# Tuning a minibinder against a flavodoxin reductase family protein

The target was a Pseudomonadota protein from flavodoxin reductase (ferredoxin-NADPH reductase) family 1, possibly a single domain of it.

Target sequence: MITEPDGTFITARQFPQMVRFTPSPLHDGLHLTAPDGSSSLVRFTDFTPQDAPTEVWGNHFTARVAPTVINQWLSGFFSRDVQLRWVGRS

Starting binder, 74 residues: MIRFEDSAWLYVDEEGSNIYLAQGVDDNGKTRNLDVSVSPKRVRLAFRLPDGTLVPTDDPRSIREFKRFFKALQ

The predicted pose of the binder on its target:
Amino acid sequence: MITEPDGTFITARQFPQMVRFTPSPLHDGLHLTAPDGSSSLVRFTDFTPQDAPTEVWGNHFTARVAPTVINQWLSGFFSRDVQLRWVGRS
Amino acid sequence: MIRFEDSAWLYVDEEGSNIYLAQGVDDNGKTRNLDVSVSPKRVRLAFRLPDGTLVPTDDPRSIREFKRFFKALQ
């Protein structure tokens, strides 16, 4: 899931470029490929241990925030500060 | 039949399916929230009720509407 730092979620209508990212599951993490062909790998253990409450259209999720380096890379494609948040099995 | 207006990517599961929370309007004009599972093989829909309960729906017309909505973003 992709959000602004305050937890405001990013939608496909607001940011169509998000549908051009390719997420691939790893057994211990996530591989994310951007539209320019660059990629990032993040392990589940690299996410912050603190829960970040996240809400989408009245639906509540508990999530964890990705490391700053991942979020900075991602932010370059959205022209604003965004975070990758893992909604896992928490 | 659901006419989809927006979606938010939630996660990718271990099998490579992308899970979205989508919002659309039914034939009575009511706003509905749905979980959408997208894989290379199929698209699956479930209504998300206010308590978080998922009720699967296999309405082929709604699936076509999601595919049309999603393709238009690309």

Every structure and binding outcome here is a computed prediction, with no laboratory measurement behind it.

## The first strand and its neighbor

The first trial, W9H, replaced a tryptophan in the binder's first strand that lay against the target's Met1, Ile2, Pro23 and Leu84. The model said this substitution greatly weakened the interface. The variant could not be placed reliably on the target, so there were no new contacts to read. Histidine is smaller and more polar than tryptophan, and probably could not cover this greasy patch. The starting binder remained the working design.

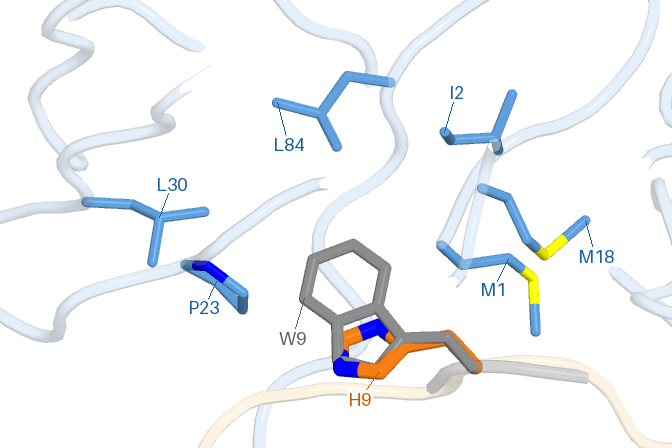
W9H near the target's Met1, Ile2, Pro23 and Leu84, with the old side chain gray, the new one orange and target residues blue. In every panel, a dashed line is a polar contact in that particular model; the text follows the consensus of the predictions, so the two can differ.

Trial 2, L21A, trimmed a second-strand leucine that touched the target's Val56, Trp57, Asn59 and Phe61. In the modeled complex, binding appeared essentially unaffected, and the working design kept Leu21. Ala21 reached only Trp57. Nearby, the binder's Ala8 traded the target's Trp57 for Phe9, and the binder's Leu10 lost the target's Phe61. Evidently a residue can touch a broad surface without being essential.

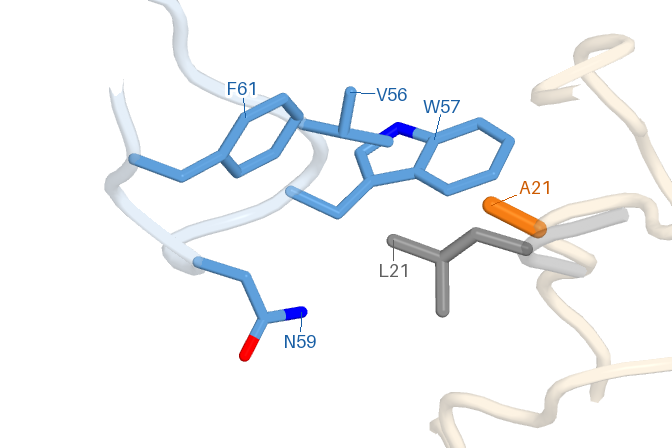
L21A beside the target's Val56, Trp57, Asn59 and Phe61.

Trial 3 made the same trim in the first strand, L10A. The binder's Leu10 had rested against the target's Phe61 and formed a backbone-to-backbone hydrogen bond with the target's Met1. This variant was predicted to bind far less tightly than the working design, and no trustworthy arrangement of the complex emerged. Alanine can make the same backbone bond, so the missing side chain was the likelier cause, perhaps because it had steadied the strand against the target.

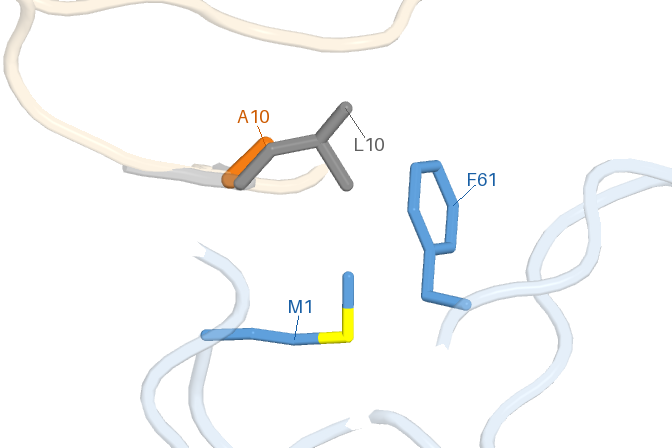
L10A with the target's Met1 and Phe61.

Trial 4, V12P, changed a valine further along that strand, which sat against the target's Pro23 and Pro25. Simulations predicted much less favorable binding for the variant, and its position on the target was again uncertain. Proline lacks a backbone NH and fits poorly within most strands, so it may have distorted this binding edge.

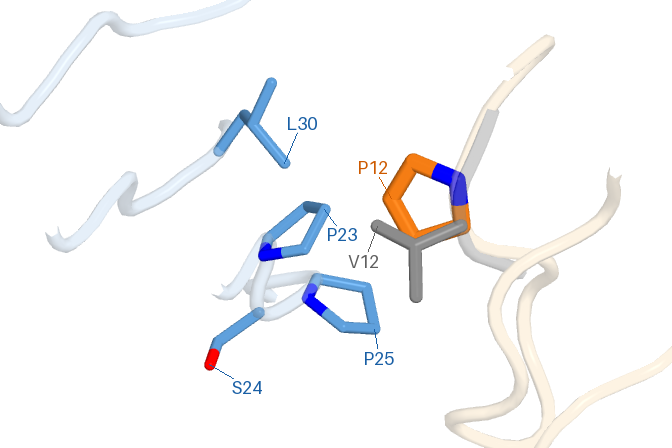
V12P next to the target's Pro23, Ser24, Pro25 and Leu30.

## Around the target's Ala12, Trp57 and Phe61

Trial 5, D6E, lengthened an acidic side chain in the first strand. The binder's Asp6 had hydrogen-bonded to the target's Thr11 and to the backbone of Ala12 and Arg13, while nestling against Thr11, Arg13 and Trp57. According to the model, the substitution weakened the interface, and it was dropped.

Glu6 kept most of those interactions but lost the bond to the Ala12 backbone. The binder's Ala8 also left the target's Trp57, and a salt bridge between the binder's Glu14 and the target's Arg89 disappeared. With the charge unchanged, the likely problem was reach: the shorter aspartate seemed to fit this cluster of hydrogen-bond partners better.

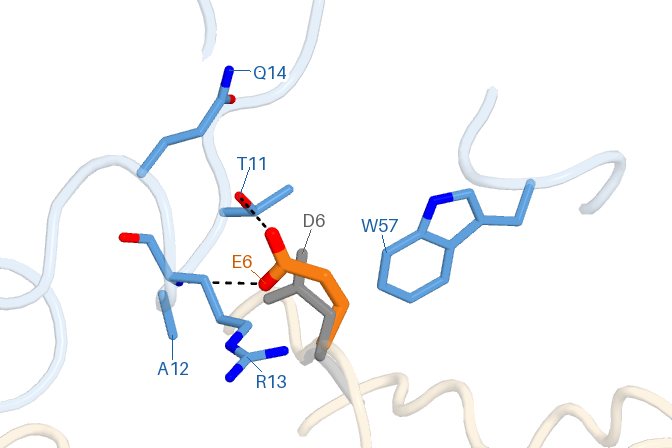
D6E among the target's Thr11, Ala12, Arg13 and Trp57.

Trial 6, R48M, replaced a fourth-strand arginine that leaned on the target's Asn59 and Phe61. Modeling suggested that this impaired binding, so Arg48 stayed. Met48 touched Asn59 but not Phe61. The binder's Leu21 also lost Phe61, and the salt bridge from its Glu14 was absent. Arginine's length and flat end may have suited the aromatic ring better, although the contacts alone did not establish that.

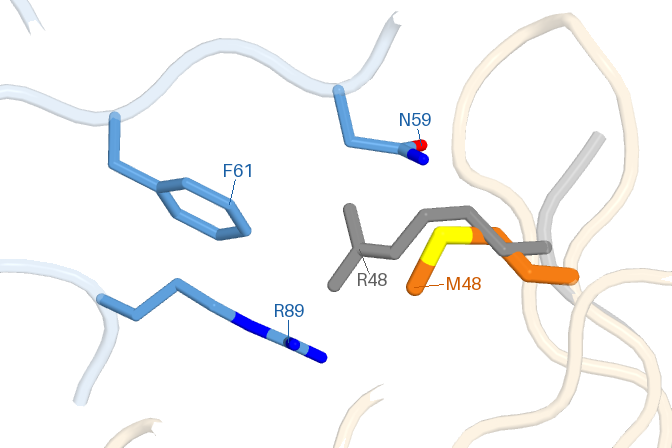
R48M with the target's Asn59, Phe61 and Arg89.

Trial 7, S7V, changed a first-strand serine whose backbone hydrogen-bonded to that of the target's Ala12. The variant was predicted to bind more tightly and became the working design. Val7 kept the backbone bond, and the binder's Trp9 gained contact with the target's Met18. Valine's branched side chain favors strand geometry, so it may have helped hold this segment in its binding shape.

The Glu14 salt bridge and the contact between the binder's Leu21 and the target's Phe61 vanished here too. Those losses were therefore weak explanations for the preceding setbacks.

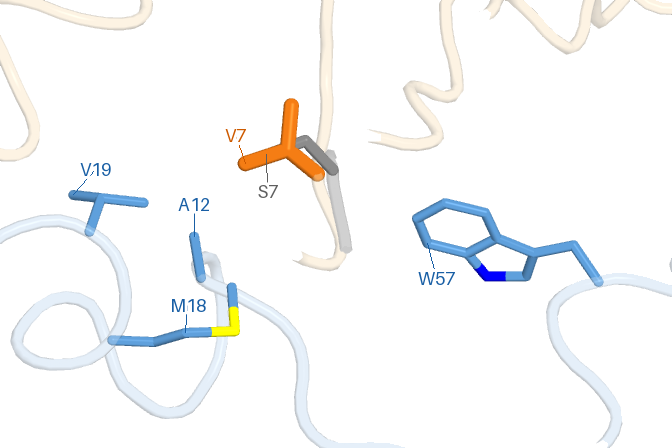
S7V near the target's Ala12, Met18, Val19 and Trp57.

## The rim at the target's Val19, Arg20 and Pro25

Trial 8, Q74Y, altered the binder's C-terminal residue, which in the working design hydrogen-bonded through its backbone to the target's Arg20. In simulations of the complex, the variant was predicted to bind less favorably, and it was set aside. Tyr74 kept that bond, added one to the backbone of the target's Val19, and lay against both Val19 and Arg20. The added contacts offered no explanation for the decline.

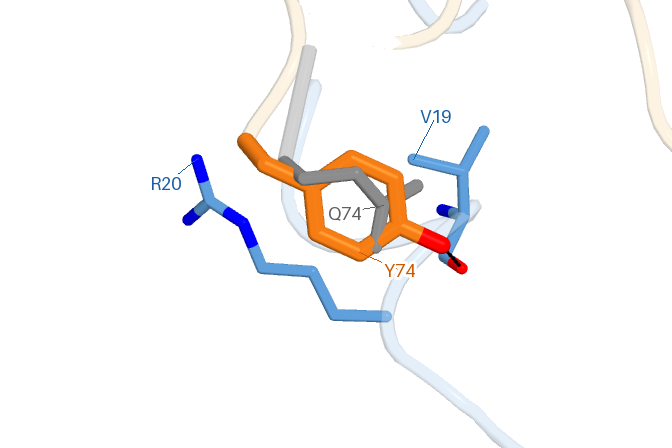
Q74Y beside the target's Val19 and Arg20.

Trial 9, E14I, swapped a loop glutamate that by then only grazed the target's Pro25. The model reported a weaker interface, so Glu14 was retained. Ile14 brushed Pro25 just as lightly, leaving the cause unclear. One possibility was that a branched, oily residue suited this loop less well than a flexible, charged one.

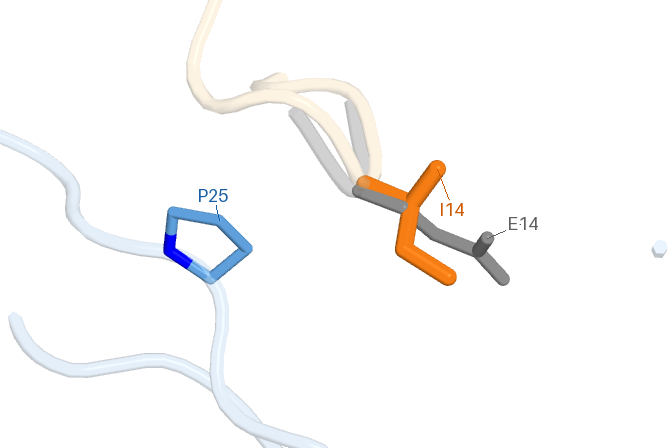
E14I near the target's Pro25.

Trial 10, L73E, put a charge into the binder's helix. Leu73 had sat against the target's Ala12 and Val19, with its backbone hydrogen-bonded to the target's Arg20. When modeled, the substitution appeared to impair binding, and it was not kept. Glu73 preserved the backbone bond but lost the nonpolar contacts. A carboxylate prefers water or polar partners, so it was probably a poor match for these small hydrocarbon side chains.

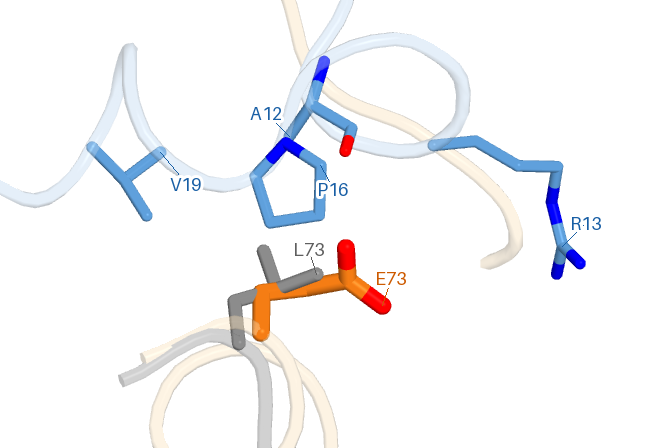
L73E with the target's Ala12, Arg13, Pro16 and Val19.

Trial 11, G16W, added a large ring to the second strand, where glycine had made only glancing contact with the target's Pro25. This variant was expected to bind less tightly than the working design, so Gly16 stayed. Trp16 did settle against the target's Ser24 and Pro25, and the contacts did not account for the result. Glycine may have allowed a backbone shape that tryptophan could not easily adopt.

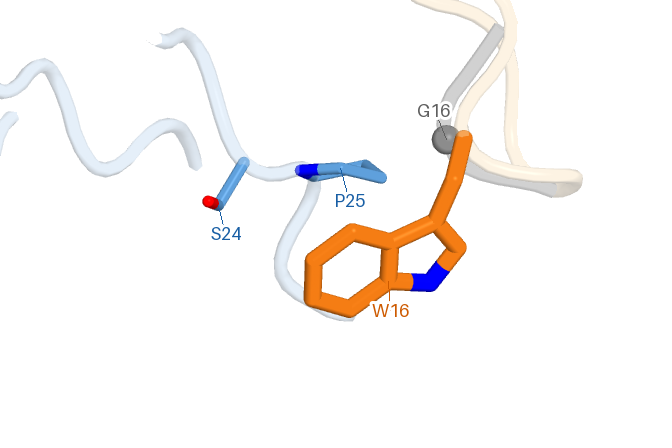
G16W beside the target's Ser24 and Pro25.

## Across the binder's sheet and an adjoining loop

Trial 12, Y11A, removed a first-strand aromatic ring that rested on the target's Val87. The variant's computed binding was less favorable than the working design's, and Tyr11 was kept. Ala11 made no lasting contact with the target. The binder's Leu10 gained side-chain contact with the target's Met1, and its Leu21 regained the target's Phe61, but these gains apparently could not make up for uncovering Val87.

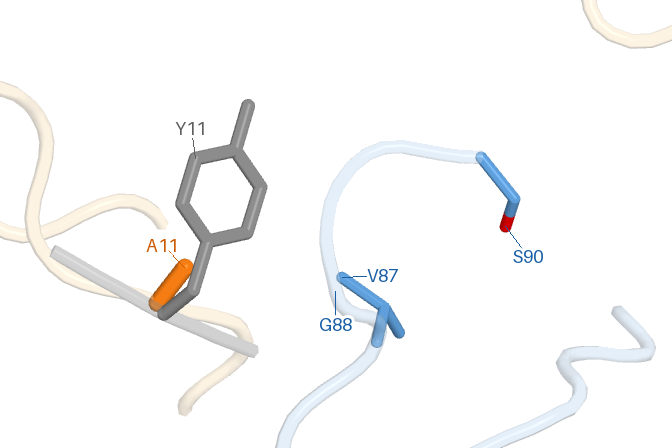
Y11A near the target's Val87, Gly88 and Ser90.

Trial 13, N18I, replaced a second-strand asparagine that touched the target's Pro23. The model said the substitution strengthened the interface, and it joined S7V in the working design. Ile18 still touched Pro23. Elsewhere, the binder's Trp9 reached the target's Leu32, its Tyr20 met the target's Val19, and its Leu21 returned to the target's Phe61. Isoleucine offers a nonpolar face to a proline ring and favors strands, so it plausibly improved both the local match and the seating of the sheet.

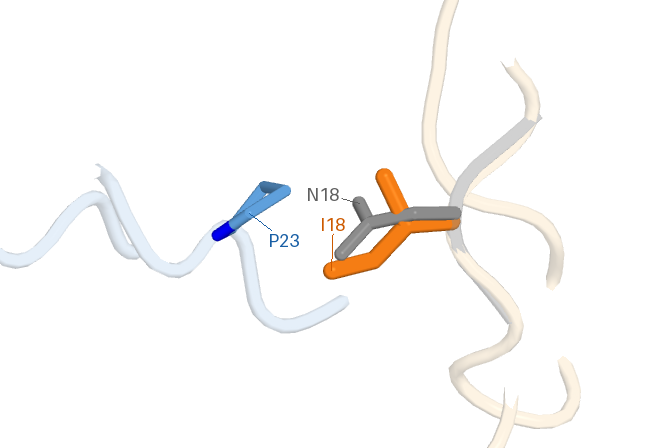
N18I against the target's Pro23.

Trial 14, K41S, shortened a loop lysine that had no persistent contact with the target. Modeled binding appeared about the same, and the working design kept Lys41. Ser41 stayed clear of the target too, which probably explained why the change mattered so little.

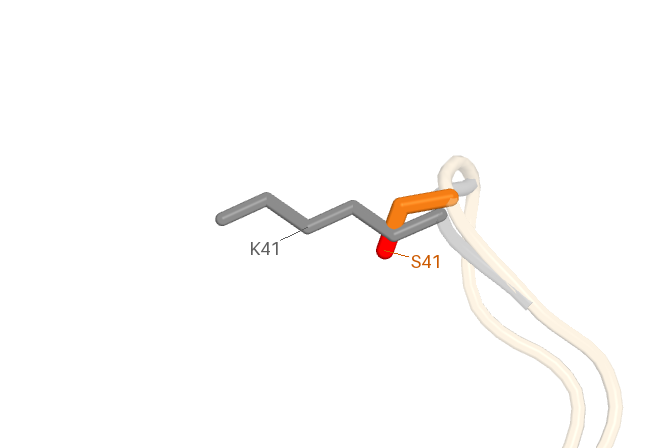
K41S, with no target residue close enough to be drawn.

Trial 15, N33Q, lengthened a third-strand asparagine that hydrogen-bonded to the backbone of the target's Trp57. The variant was predicted to bind about as tightly as the working design and was not adopted. Gln33 kept that bond and added one to the target's Asn59, while the binder's Leu21 and Arg48 both lost the target's Phe61. The gain and the losses may have offset each other.

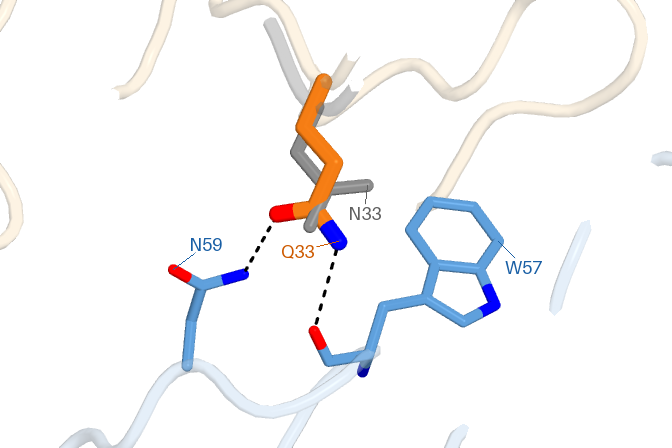
N33Q with the target's Trp57 and Asn59.

Trial 16, Y11F, removed just the hydroxyl from the binder's tyrosine that lay on the target's Val87. Simulations predicted that the variant would bind about as favorably as the working design, which kept Tyr11. Phe11 maintained the Val87 contact. Together with the alanine result, this suggested that the ring did the useful work and the hydroxyl was dispensable.

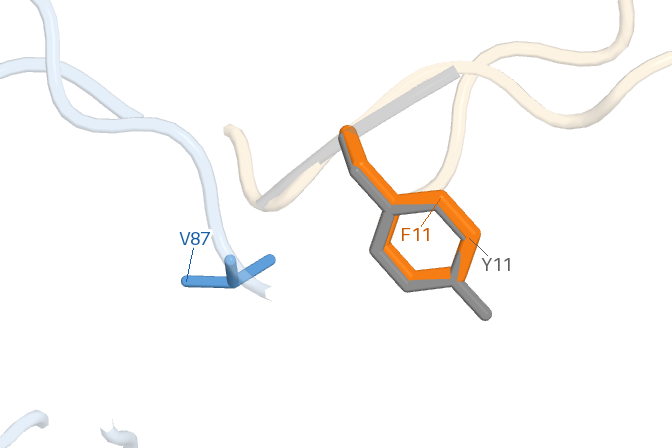
Y11F against the target's Val87.

## The whole interface

The best design overall carried S7V and N18I. It was predicted to bind far better than the starting binder, and its interface was modeled with confidence.

Final binder: MIRFEDVAWLYVDEEGSIIYLAQGVDDNGKTRNLDVSVSPKRVRLAFRLPDGTLVPTDDPRSIREFKRFFKALQ

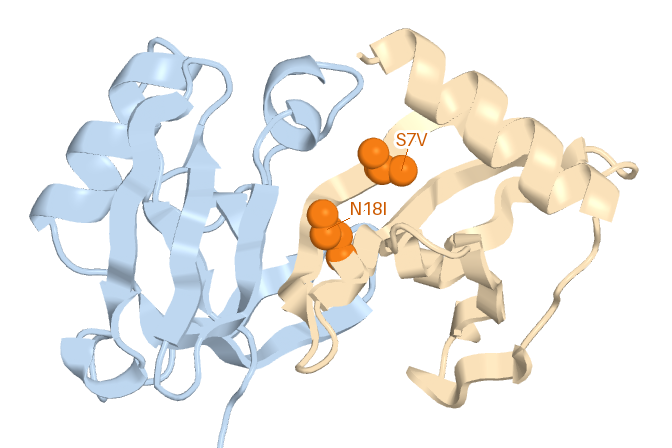
The final complex, with the target pale blue, the binder pale orange and the side chains changed by S7V and N18I shown as orange spheres.

The predictions favored an interface built on the binder's first strand, with backbone bonds from positions 7 and 10 to the target's Ala12 and Met1. They favored a large aromatic, Trp9, for the patch around the target's Met1, Ile2, Pro23 and Leu84, with Leu10 against the target's Phe61 and Val12 against its Pro23 and Pro25. Binder position 11 wanted a ring over the target's Val87, either tyrosine or phenylalanine, while positions 7 and 18 did better with branched, nonpolar, strand-forming residues.

Around that core, the predictions preferred the binder's short Asp6 at the target's Thr11, Ala12 and Arg13, its Arg48 near the target's Asn59 and Phe61, and its nonpolar Leu73 against the target's Ala12 and Val19. Binder positions 21, 33 and 41 tolerated the substitutions tried. The changes to avoid were smaller side chains at 9 and 10, alanine at 11, proline at 12 and glutamate at 6 or 73. At the rim, the predictions favored leaving the binder's Glu14, Gly16 and Gln74 alone, since greasier or bulkier replacements fared worse even when they touched more of the target.